# Mutating a nanobody against a pathogenesis-related protein

The target is putative Golgi-associated plant pathogenesis-related protein 1 from Aspidochirotida.

Target sequence: MKRPSITTEGHEFQDKCLEAHNKLRGEHHAKKLQWNTELAESAKDWAKRVADKGYIQHSDSTRFGENIMMTEEDEDFSGEEAVQKWAREEALYDYTNPKWQKGTSHFTQIIWQSTTEVGIAKVHLESSNKYVIVVHYKPSGNSNKPGDYGKNVHSSSEINGNDTGTGFSNLDG

Starting nanobody (VHH), numbered sequentially along the chain: DVQLQESGGGLVQAGGSLRLSCAASGSISSFEAVGWWRQAPGKEREFVARIYSDGSITLADSVKGRFTISIDSAENTLALQMNRLKPEDTAVYYCFALSDFAYWGQGTQVTVSS

Co-folded model of the target and the binder:
């Protein structure tokens, strides 16, 4: 009986994913996240657990925020693509009604203003050629206490004044 | 490579109705969510209505009871039925579709005169 092989992806993924986080955060008026090795190790440990389980499950920790992605068979994402996938959730977020909104939690965590640190991991489940990406954030975002979304989730560059009807920008363009 | 095209905008008296349509180049039922946003001059863009792939519908509080969102699978279109229109509904209305990317139409103007 052969054991499933789960391997950790290297620094290139982590570097690109961090850069993409910080690019998006800059566009949304949030300070850059700092790398935290402890968070990266916790993200790696959980990514291995999710890969072994074969389905997405959030960790039980209340100490940090968590974004998770599991790819389909034979599907892969770069660090930039993972962030872009999560960032598209902005299309579902109504800034005039700041609160938790269905299908937006990955996006709002990435740009959550009071979050300052991040750790990123990607693991490969070789038996099915799937990948699990886990990002841990500290302090955690997505607090639905009154006012917290309004303080922490800001729109990107606005279409004020000289709106030509060009519509909304997207991150992959 | 999805393209979206809105139609049905125009000028209408307060209390009147309009029906907007959005045609999509890809199968509209394949998106995670489809819906409508609007933007009035000098204001932030505002969510109006959306349908998720599981069939659930969300409407902005400002339009509940007046607007209805639907998909016509046979015509491959998204529709927004707008009833009891108010001057505050005056805006450019944009269709959106969410999949691997968020796709937006060019918008259609709705003007509600008092």
């Amino acid at each position: 009986m052969k054991r499933p092989s789960i391997t950790t992806e290297g620094h290139e993924f982590q570097d690109k994913c961090l850069e993409a986080h910080n690019k998006l955060r800059g566009e949304h008026h949030a300070k850059k996240l700092q790398w935290n090795t402890e968070l990266a190790e916790s993200a790696k440990d959980w990514a291995k657990r999710v890969a072994d389980k074969g389905y997405i499950q959030h960790s039980d920790s209340t100490r940090f925020g968590e974004n998770i992605m599991m790819t389909e068979e034979d599907e892969d994402f770069s660090g930039e693509e993972a962030v872009q996938k999560w960032a598209r959730e902005e299309a579902l977020y109504d800034y005039t009604n700041p609160k938790w909104q269905k299908g937006t939690s990955h996006f709002t965590q990435i740009i959550w203003q009071s979050t300052t640190e991040v750790g990123i991991a990607k693991v490969h489940l070789e038996s099915s050629n799937k990948y699990v990406i886990v990002v841990h954030y500290k302090p955690s975002g997505n607090s639905n206490k009154p006012g917290d979304y309004g303080k922490n989730v800001h729109s990107s560059s606005e279409i004020n004044g000289n709106d030509t009807g060009t519509g909304f920008s997207n991150l992959d363009g | 490579d999805v393209q979206l095209q809105e139609s049905g905008g125009g000028l209408v008296q307060a209390g009147g109705s309009l029906r907007l349509s959005c045609a999509a180049s890809g199968s509209i039922s394949s998106f995670e969510a489809v819906g409508w946003w609007r933007q009035a001059p000098g204001k932030e863009r505002e969510f109006v209505a959306r349908i998720y792939s599981d069939g659930s519908i969300t409407l902005a509080d400002s339009v509940k009871g007046r607007f209805t969102i639907s998909i016509d699978s046979a015509e491959n279109t998204l529709a927004l039925q707008m009833n009891r229109l108010k001057p505050e509904d005056t805006a450019v209305y944009y269709c959106f579709a969410l999949s691997d990317f968020a796709y937006w139409g060019q918008g259609t103007q709705v003007t509600v005169s008092s």

All structures and effects on binding described here are computed predictions, not measurements.

## 1. D100N

What happens when Asp100, in the nanobody's CDR3 loop, becomes an uncharged asparagine?

The result is a predicted loss. Asp100 only grazes target Arg88, and with asparagine in its place the nanobody cannot be positioned reliably on the target. So faint a contact does not explain the loss. The starting design remains the current lead.

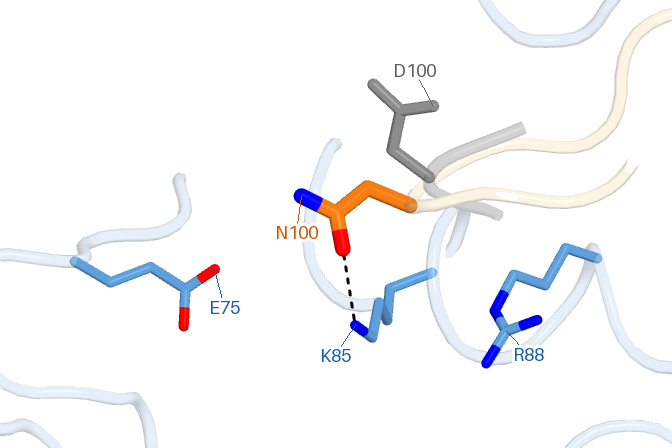
D100N is shown with target Glu75, Lys85 and Arg88, with the old side chain in gray, the new one in orange and target residues in blue. Each close-up shows one of several predicted models, with close polar atoms joined by dashes; the text goes by what most predictions agree on, which may be fewer bonds.

## 2. S56D

How does the nanobody fare with aspartate in place of Ser56 in CDR2?

This mutation brings a predicted gain. Ser56 hydrogen-bonds to Lys102 in a target loop, and Asp56 turns that link into a salt bridge. Nanobody Asp54 already pairs with the same lysine, so the added carboxylate plausibly gives its positive charge a more complementary setting.

The pose also shifts: nanobody Trp37 trades target Tyr93 for Tyr95, and nanobody Arg45 picks up a hydrogen bond to target Ser156. The salt bridge may therefore be only part of the reason. S56D is carried forward.

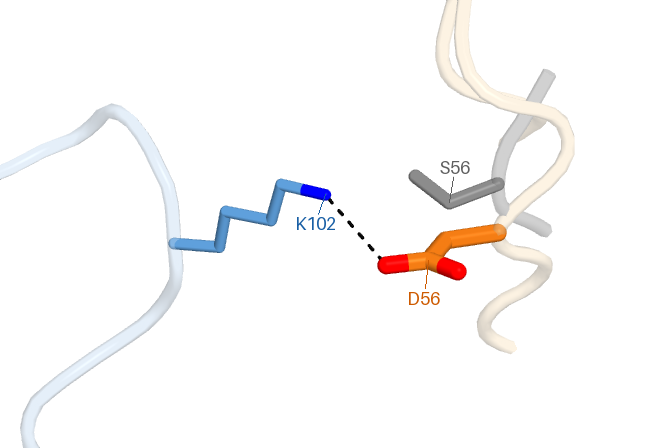
S56D is shown beside target Lys102.

## 3. D100N

With S56D in the current lead, what does changing Asp100 to asparagine do?

This time it gives a predicted gain. In the shifted pose, Asp100 forms a salt bridge with target Lys85 but also lies close to the negative charge of target Glu75. Asn100 still reaches Lys85, through a hydrogen bond, and probably relieves the repulsion. That seems to outweigh giving up both the salt bridge and the contact between nanobody Phe101 and target Asp172.

The same mutation can thus have opposite effects when its surroundings change. D100N joins S56D in the current lead.

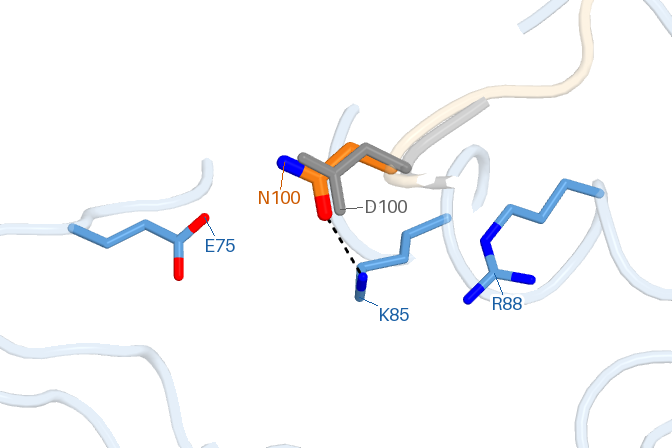
D100N appears among target Glu75, Lys85 and Arg88.

## 4. D54R

What follows from reversing the charge of CDR2 residue Asp54 with arginine?

A large predicted loss follows. Asp54 makes a salt bridge with target Lys102, whereas the mutant has no dependable binding pose. Arginine would remove that attraction and bring a long, positive side chain toward the lysine, a likely source of repulsion. The current lead keeps Asp54.

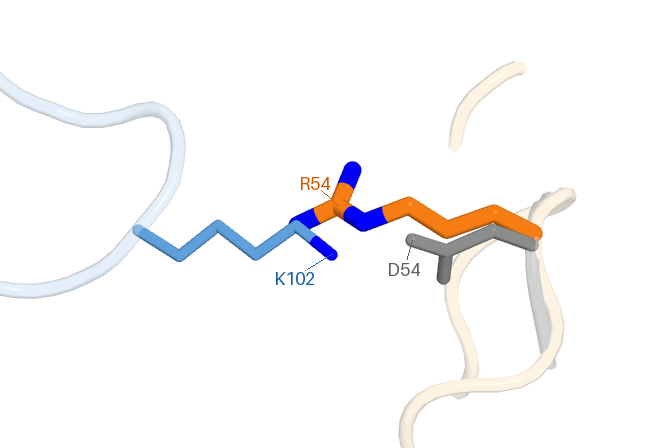
D54R is overlaid on the earlier design's pose, next to target Lys102.

## 5. S99H

How does binding respond when Ser99 in CDR3 becomes histidine?

The predicted loss is large. Both residues hydrogen-bond to target Arg88 through the backbone, so that link survives the new side chain. What disappears is the hydrogen bond from the nanobody's neighboring Asn100 to target Lys85. The histidine ring may disturb the local arrangement of the loop, with the cost falling on the residue next door. Ser99 stays.

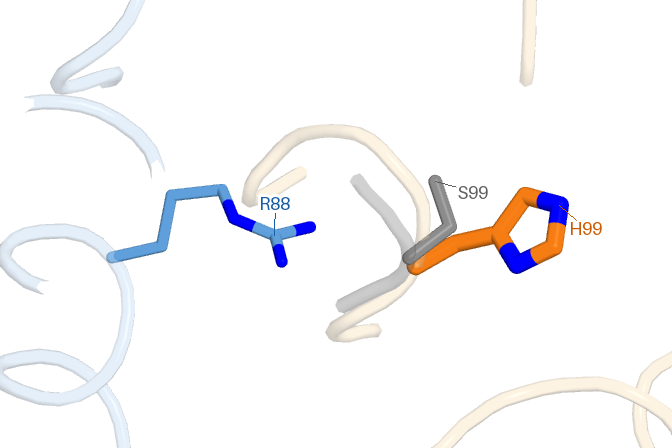
S99H is drawn with target Arg88.

## 6. A102Y

What is the effect of tyrosine in place of the nanobody's Ala102, also in CDR3?

This mutant shows a large predicted loss. Alanine just brushes target Arg88 and Leu171, and the tyrosine version yields no trustworthy model of the complex. A bulky, rigid ring may be hard to accommodate here, since light contact need not mean there is room to spare. The mutation is dropped.

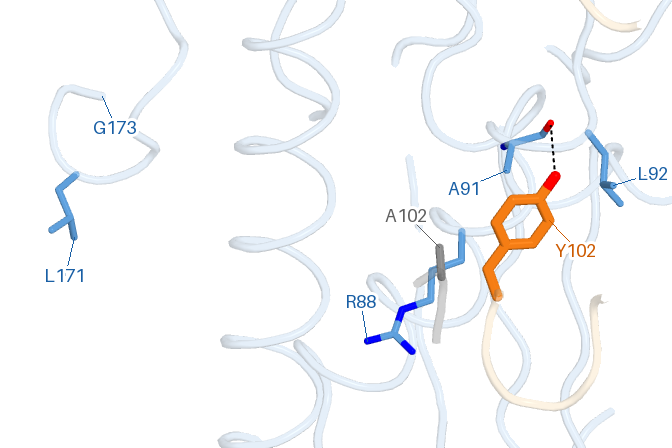
A102Y is shown with target Arg88, Ala91, Leu92, Leu171 and Gly173.

## 7. F96D

If aspartate replaces Phe96 in CDR3, how does the mutant compare with the current lead?

It suffers a large predicted loss. Phe96 rests against Ala91 and Leu92, a nonpolar patch on a target helix, and with aspartate the nanobody's placement becomes uncertain. The likely cause is that a short, charged side chain cannot cover this patch and is costly to withdraw from water. Phe96 is retained.

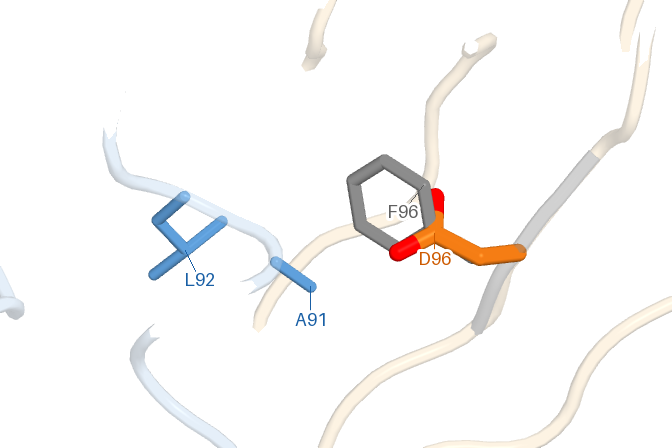
F96D is superimposed on the earlier design's pose, with target Ala91 and Leu92.

## 8. N100F

What does phenylalanine do at CDR3 position 100, now an asparagine?

It produces a predicted loss. Asn100 hydrogen-bonds to target Lys85, while Phe100 gives up that bond and leans on target Phe77. The aromatic contact apparently does not repay the polar one. With the target's charged Glu75 and Lys85 nearby, a neutral but polar side chain seems the better match in this pose. The current lead keeps Asn100.

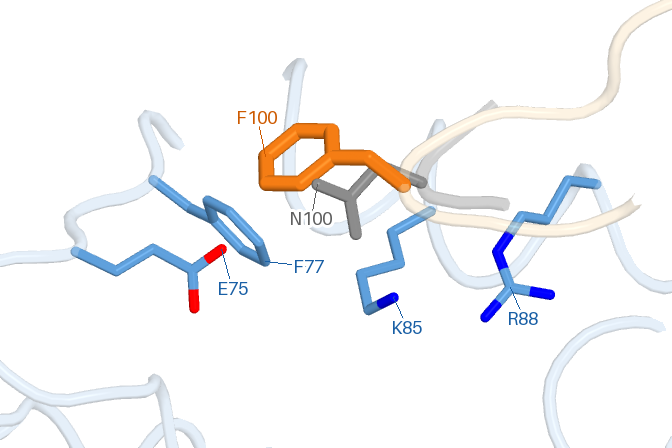
N100F appears with target Glu75, Phe77, Lys85 and Arg88.

## 9. T58A

What comes of trimming Thr58 in CDR2 to alanine?

A predicted gain comes of it. Neither threonine nor alanine makes lasting contact with the target, but the nanobody's framework residue Phe47 now reaches target Leu92. The smaller side chain may let Phe47 settle against that nonpolar surface, although any such effect is indirect. T58A is kept alongside S56D and D100N.

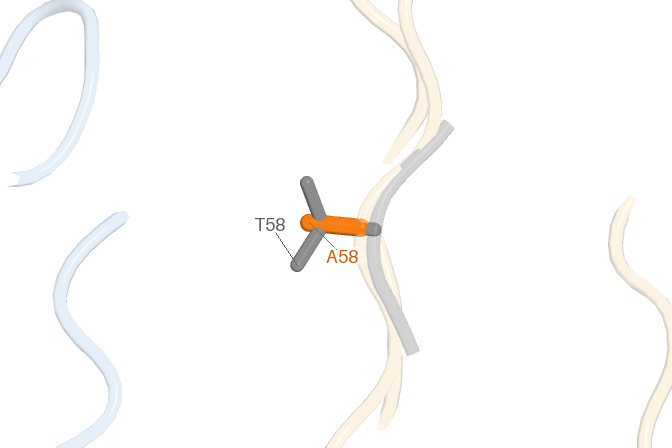
T58A is shown with no target residue near enough to draw.

## 10. A102L

How does leucine perform in place of the nanobody's Ala102 in CDR3?

Predicted binding is essentially unchanged. In the current lead Ala102 sits against target Arg88, and Leu102 extends this contact to target Ala91. Nanobody Asn100 gains a backbone hydrogen bond to Arg88, and nanobody Phe101 comes to rest on that arginine too.

In exchange, Arg88 loses its salt bridge with nanobody Glu32 and its hydrogen bond with the backbone of nanobody Ser99, while nanobody Trp104 parts from Ala91. These changes appear to cancel out, and Ala102 stays.

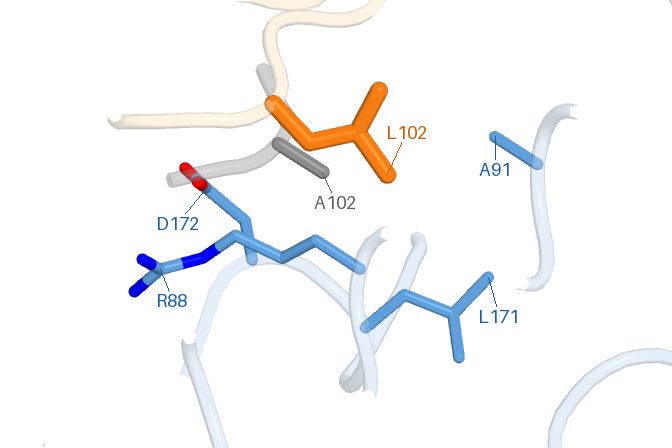
A102L is drawn with target Arg88, Ala91, Leu171 and Asp172.

## 11. Y52L

What happens when the aromatic Tyr52 in CDR2 gives way to leucine?

The swap yields a predicted gain. Both side chains lie against target Leu92 and Lys102, so the ring is not needed for those contacts. Leucine may fit more comfortably against Leu92 and the hydrocarbon stem of the lysine. Elsewhere, nanobody Glu32 gains a salt bridge with target Lys85, which could also contribute. Y52L becomes part of the current lead.

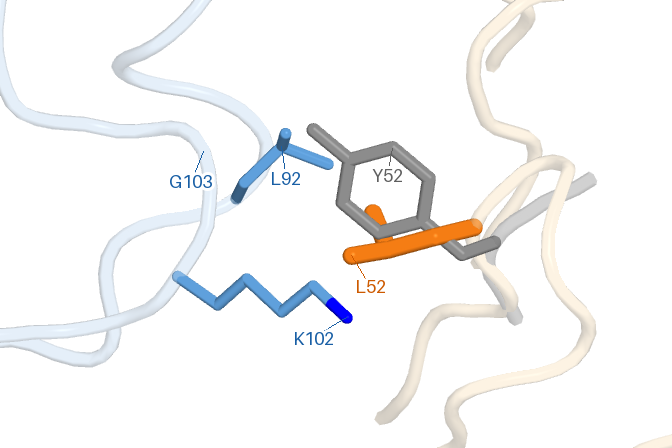
Y52L is shown near target Leu92, Lys102 and Gly103.

## 12. A33V

What is the result of enlarging Ala33 in CDR1 to valine?

The outcome is a large predicted loss. The methyl group of Ala33 nestles against target Leu92, and the valine mutant has no well-defined pose. Nanobody Phe47, Leu52, Phe96 and Leu98 also gather around that leucine, so there may be no space for a side chain that branches close to the backbone. Ala33 remains.

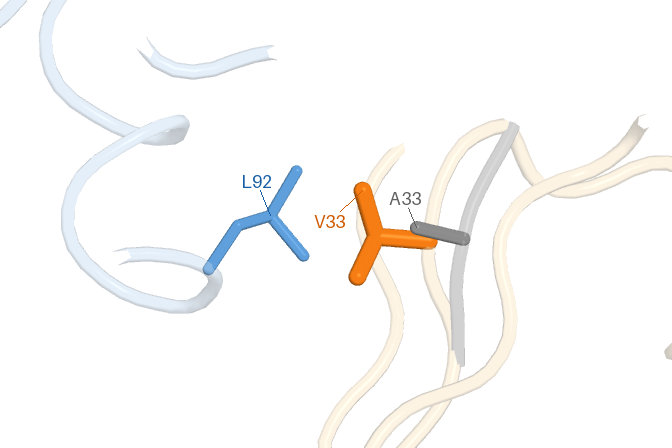
A33V is laid over the earlier design's pose, beside target Leu92.

## 13. Y103P

How does proline fare in place of Tyr103, at the end of CDR3?

It causes a large predicted loss. Tyr103 lies against target Asp172, whereas proline keeps no regular contact with the target. The salt bridge from nanobody Glu32 to target Arg88 also goes, as does the contact between nanobody Trp37 and target Tyr95. Proline restricts the backbone and lacks an amide hydrogen, so a distorted loop could explain these wider effects. Tyr103 is kept.

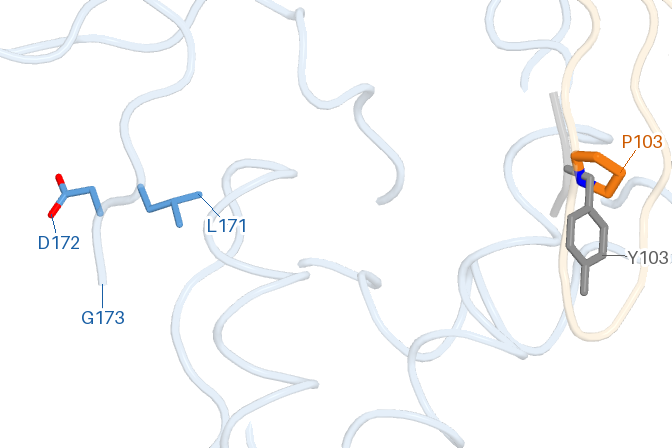
Y103P appears with target Leu171, Asp172 and Gly173.

## 14. A102F

What if the nanobody's Ala102 becomes phenylalanine?

A large loss is predicted. Phe102 keeps alanine's contact with target Arg88 and adds target Ala91 and Phe168, while nanobody Trp104 loses touch with Ala91. The leucine mutant loses that same Trp104 contact at no net cost, so it cannot be the whole explanation.

Since both tyrosine and phenylalanine do badly here, the site probably accommodates a flexible aliphatic chain more readily than a rigid ring. Touching more of the target does not by itself improve a design. The current lead is unchanged.

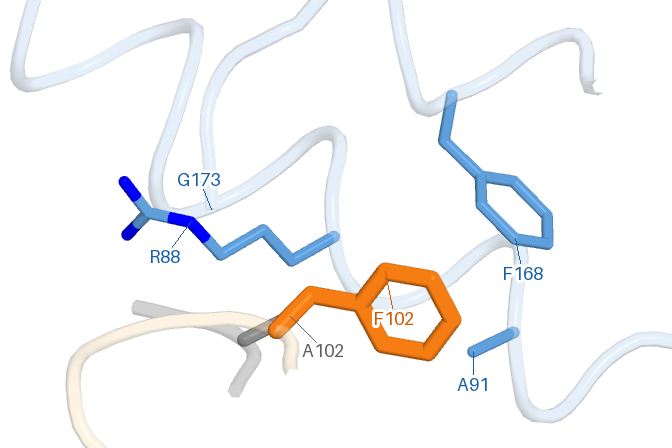
A102F is shown with target Arg88, Ala91, Phe168 and Gly173.

## 15. L98E

What does glutamate do in place of Leu98 in CDR3?

It leads to a large predicted loss. Leu98 presses against target Arg88 and Leu92, and no reliable pose emerges for the mutant. Glutamate could in principle pair with arginine, but here it would also bring a charge up against Leu92. The position seems to need nonpolar bulk, and Leu98 stays.

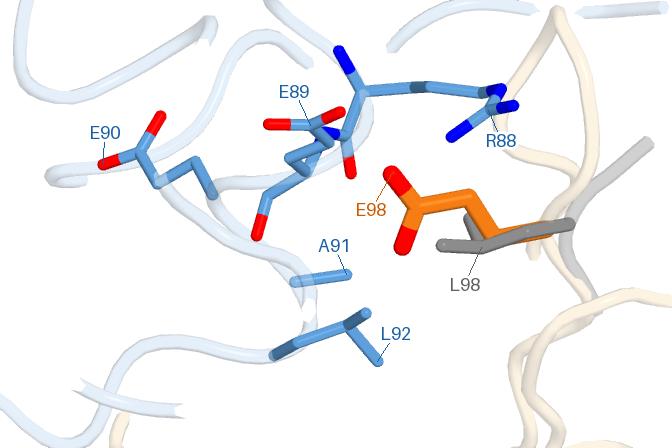
L98E is overlaid on the earlier design's pose, with target Arg88, Glu89, Glu90, Ala91 and Leu92.

## 16. S99L

How does leucine compare with serine at CDR3 position 99?

There is no appreciable predicted gain or loss. Leu99 preserves the backbone hydrogen bond to target Arg88, and nanobody Trp104 adds a contact with target Ser169 without evident benefit. Because leucine is tolerated, size alone is unlikely to explain histidine's loss at this position. One difference is that leucine leaves the bond from nanobody Asn100 to target Lys85 intact. S99L is not carried forward.

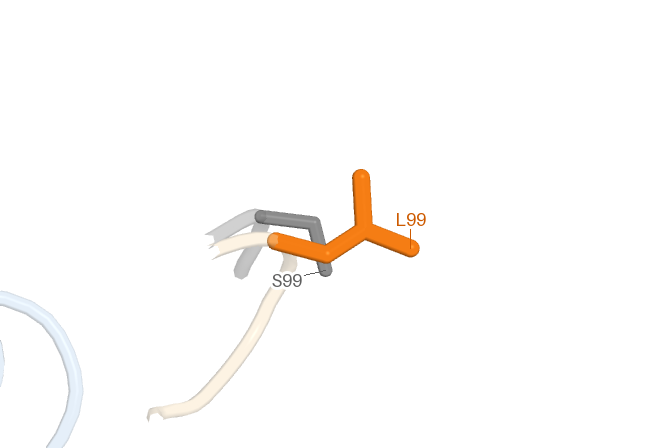
S99L is shown with no target residue close enough to include.

## The resulting design and what the target wants

The best design overall combines Y52L, S56D, T58A and D100N. It shows a large predicted gain over the starting nanobody, and its interface is modelled with confidence.

Final sequence: DVQLQESGGGLVQAGGSLRLSCAASGSISSFEAVGWWRQAPGKEREFVARILSDGDIALADSVKGRFTISIDSAENTLALQMNRLKPEDTAVYYCFALSNFAYWGQGTQVTVSS

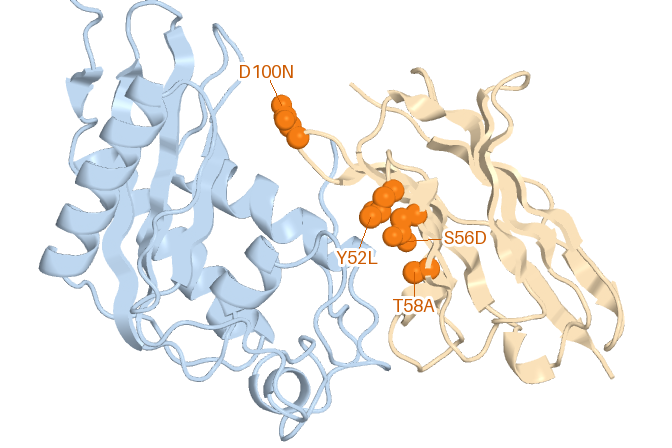
The whole final complex is shown with the target in pale blue, the nanobody in pale orange and the side chains that differ from the start as orange spheres.

The predictions favor a largely nonpolar core around target Ala91 and Leu92. Nanobody Phe96 covers both, Trp37 and Trp104 meet Ala91, and Ala33, Phe47, Arg50, Leu52 and Leu98 surround Leu92. Trp37 also hydrogen-bonds to the backbone of Ala91. Within and around this core, alanine is preferred at nanobody positions 33 and 58, and leucine does better than tyrosine at 52.

Beyond the core, the predictions favor complementary polar groups. Target Lys102 pairs with acidic residues at nanobody positions 54 and 56, while target Lys85 and Arg88 pair with nanobody Glu32. Once Asp56 is present, nanobody position 100 is best served by a neutral amide, which in the final model hydrogen-bonds to both Glu75 and Lys85 of the target. Nanobody position 99 holds Arg88 through its backbone and accepts serine or leucine.

The changes to avoid in the nanobody, according to the predictions, are a negative charge at 96 or 98, a positive charge at 54, extra bulk at 33, histidine at 99, phenylalanine at 100, an aromatic ring at 102 and proline at 103.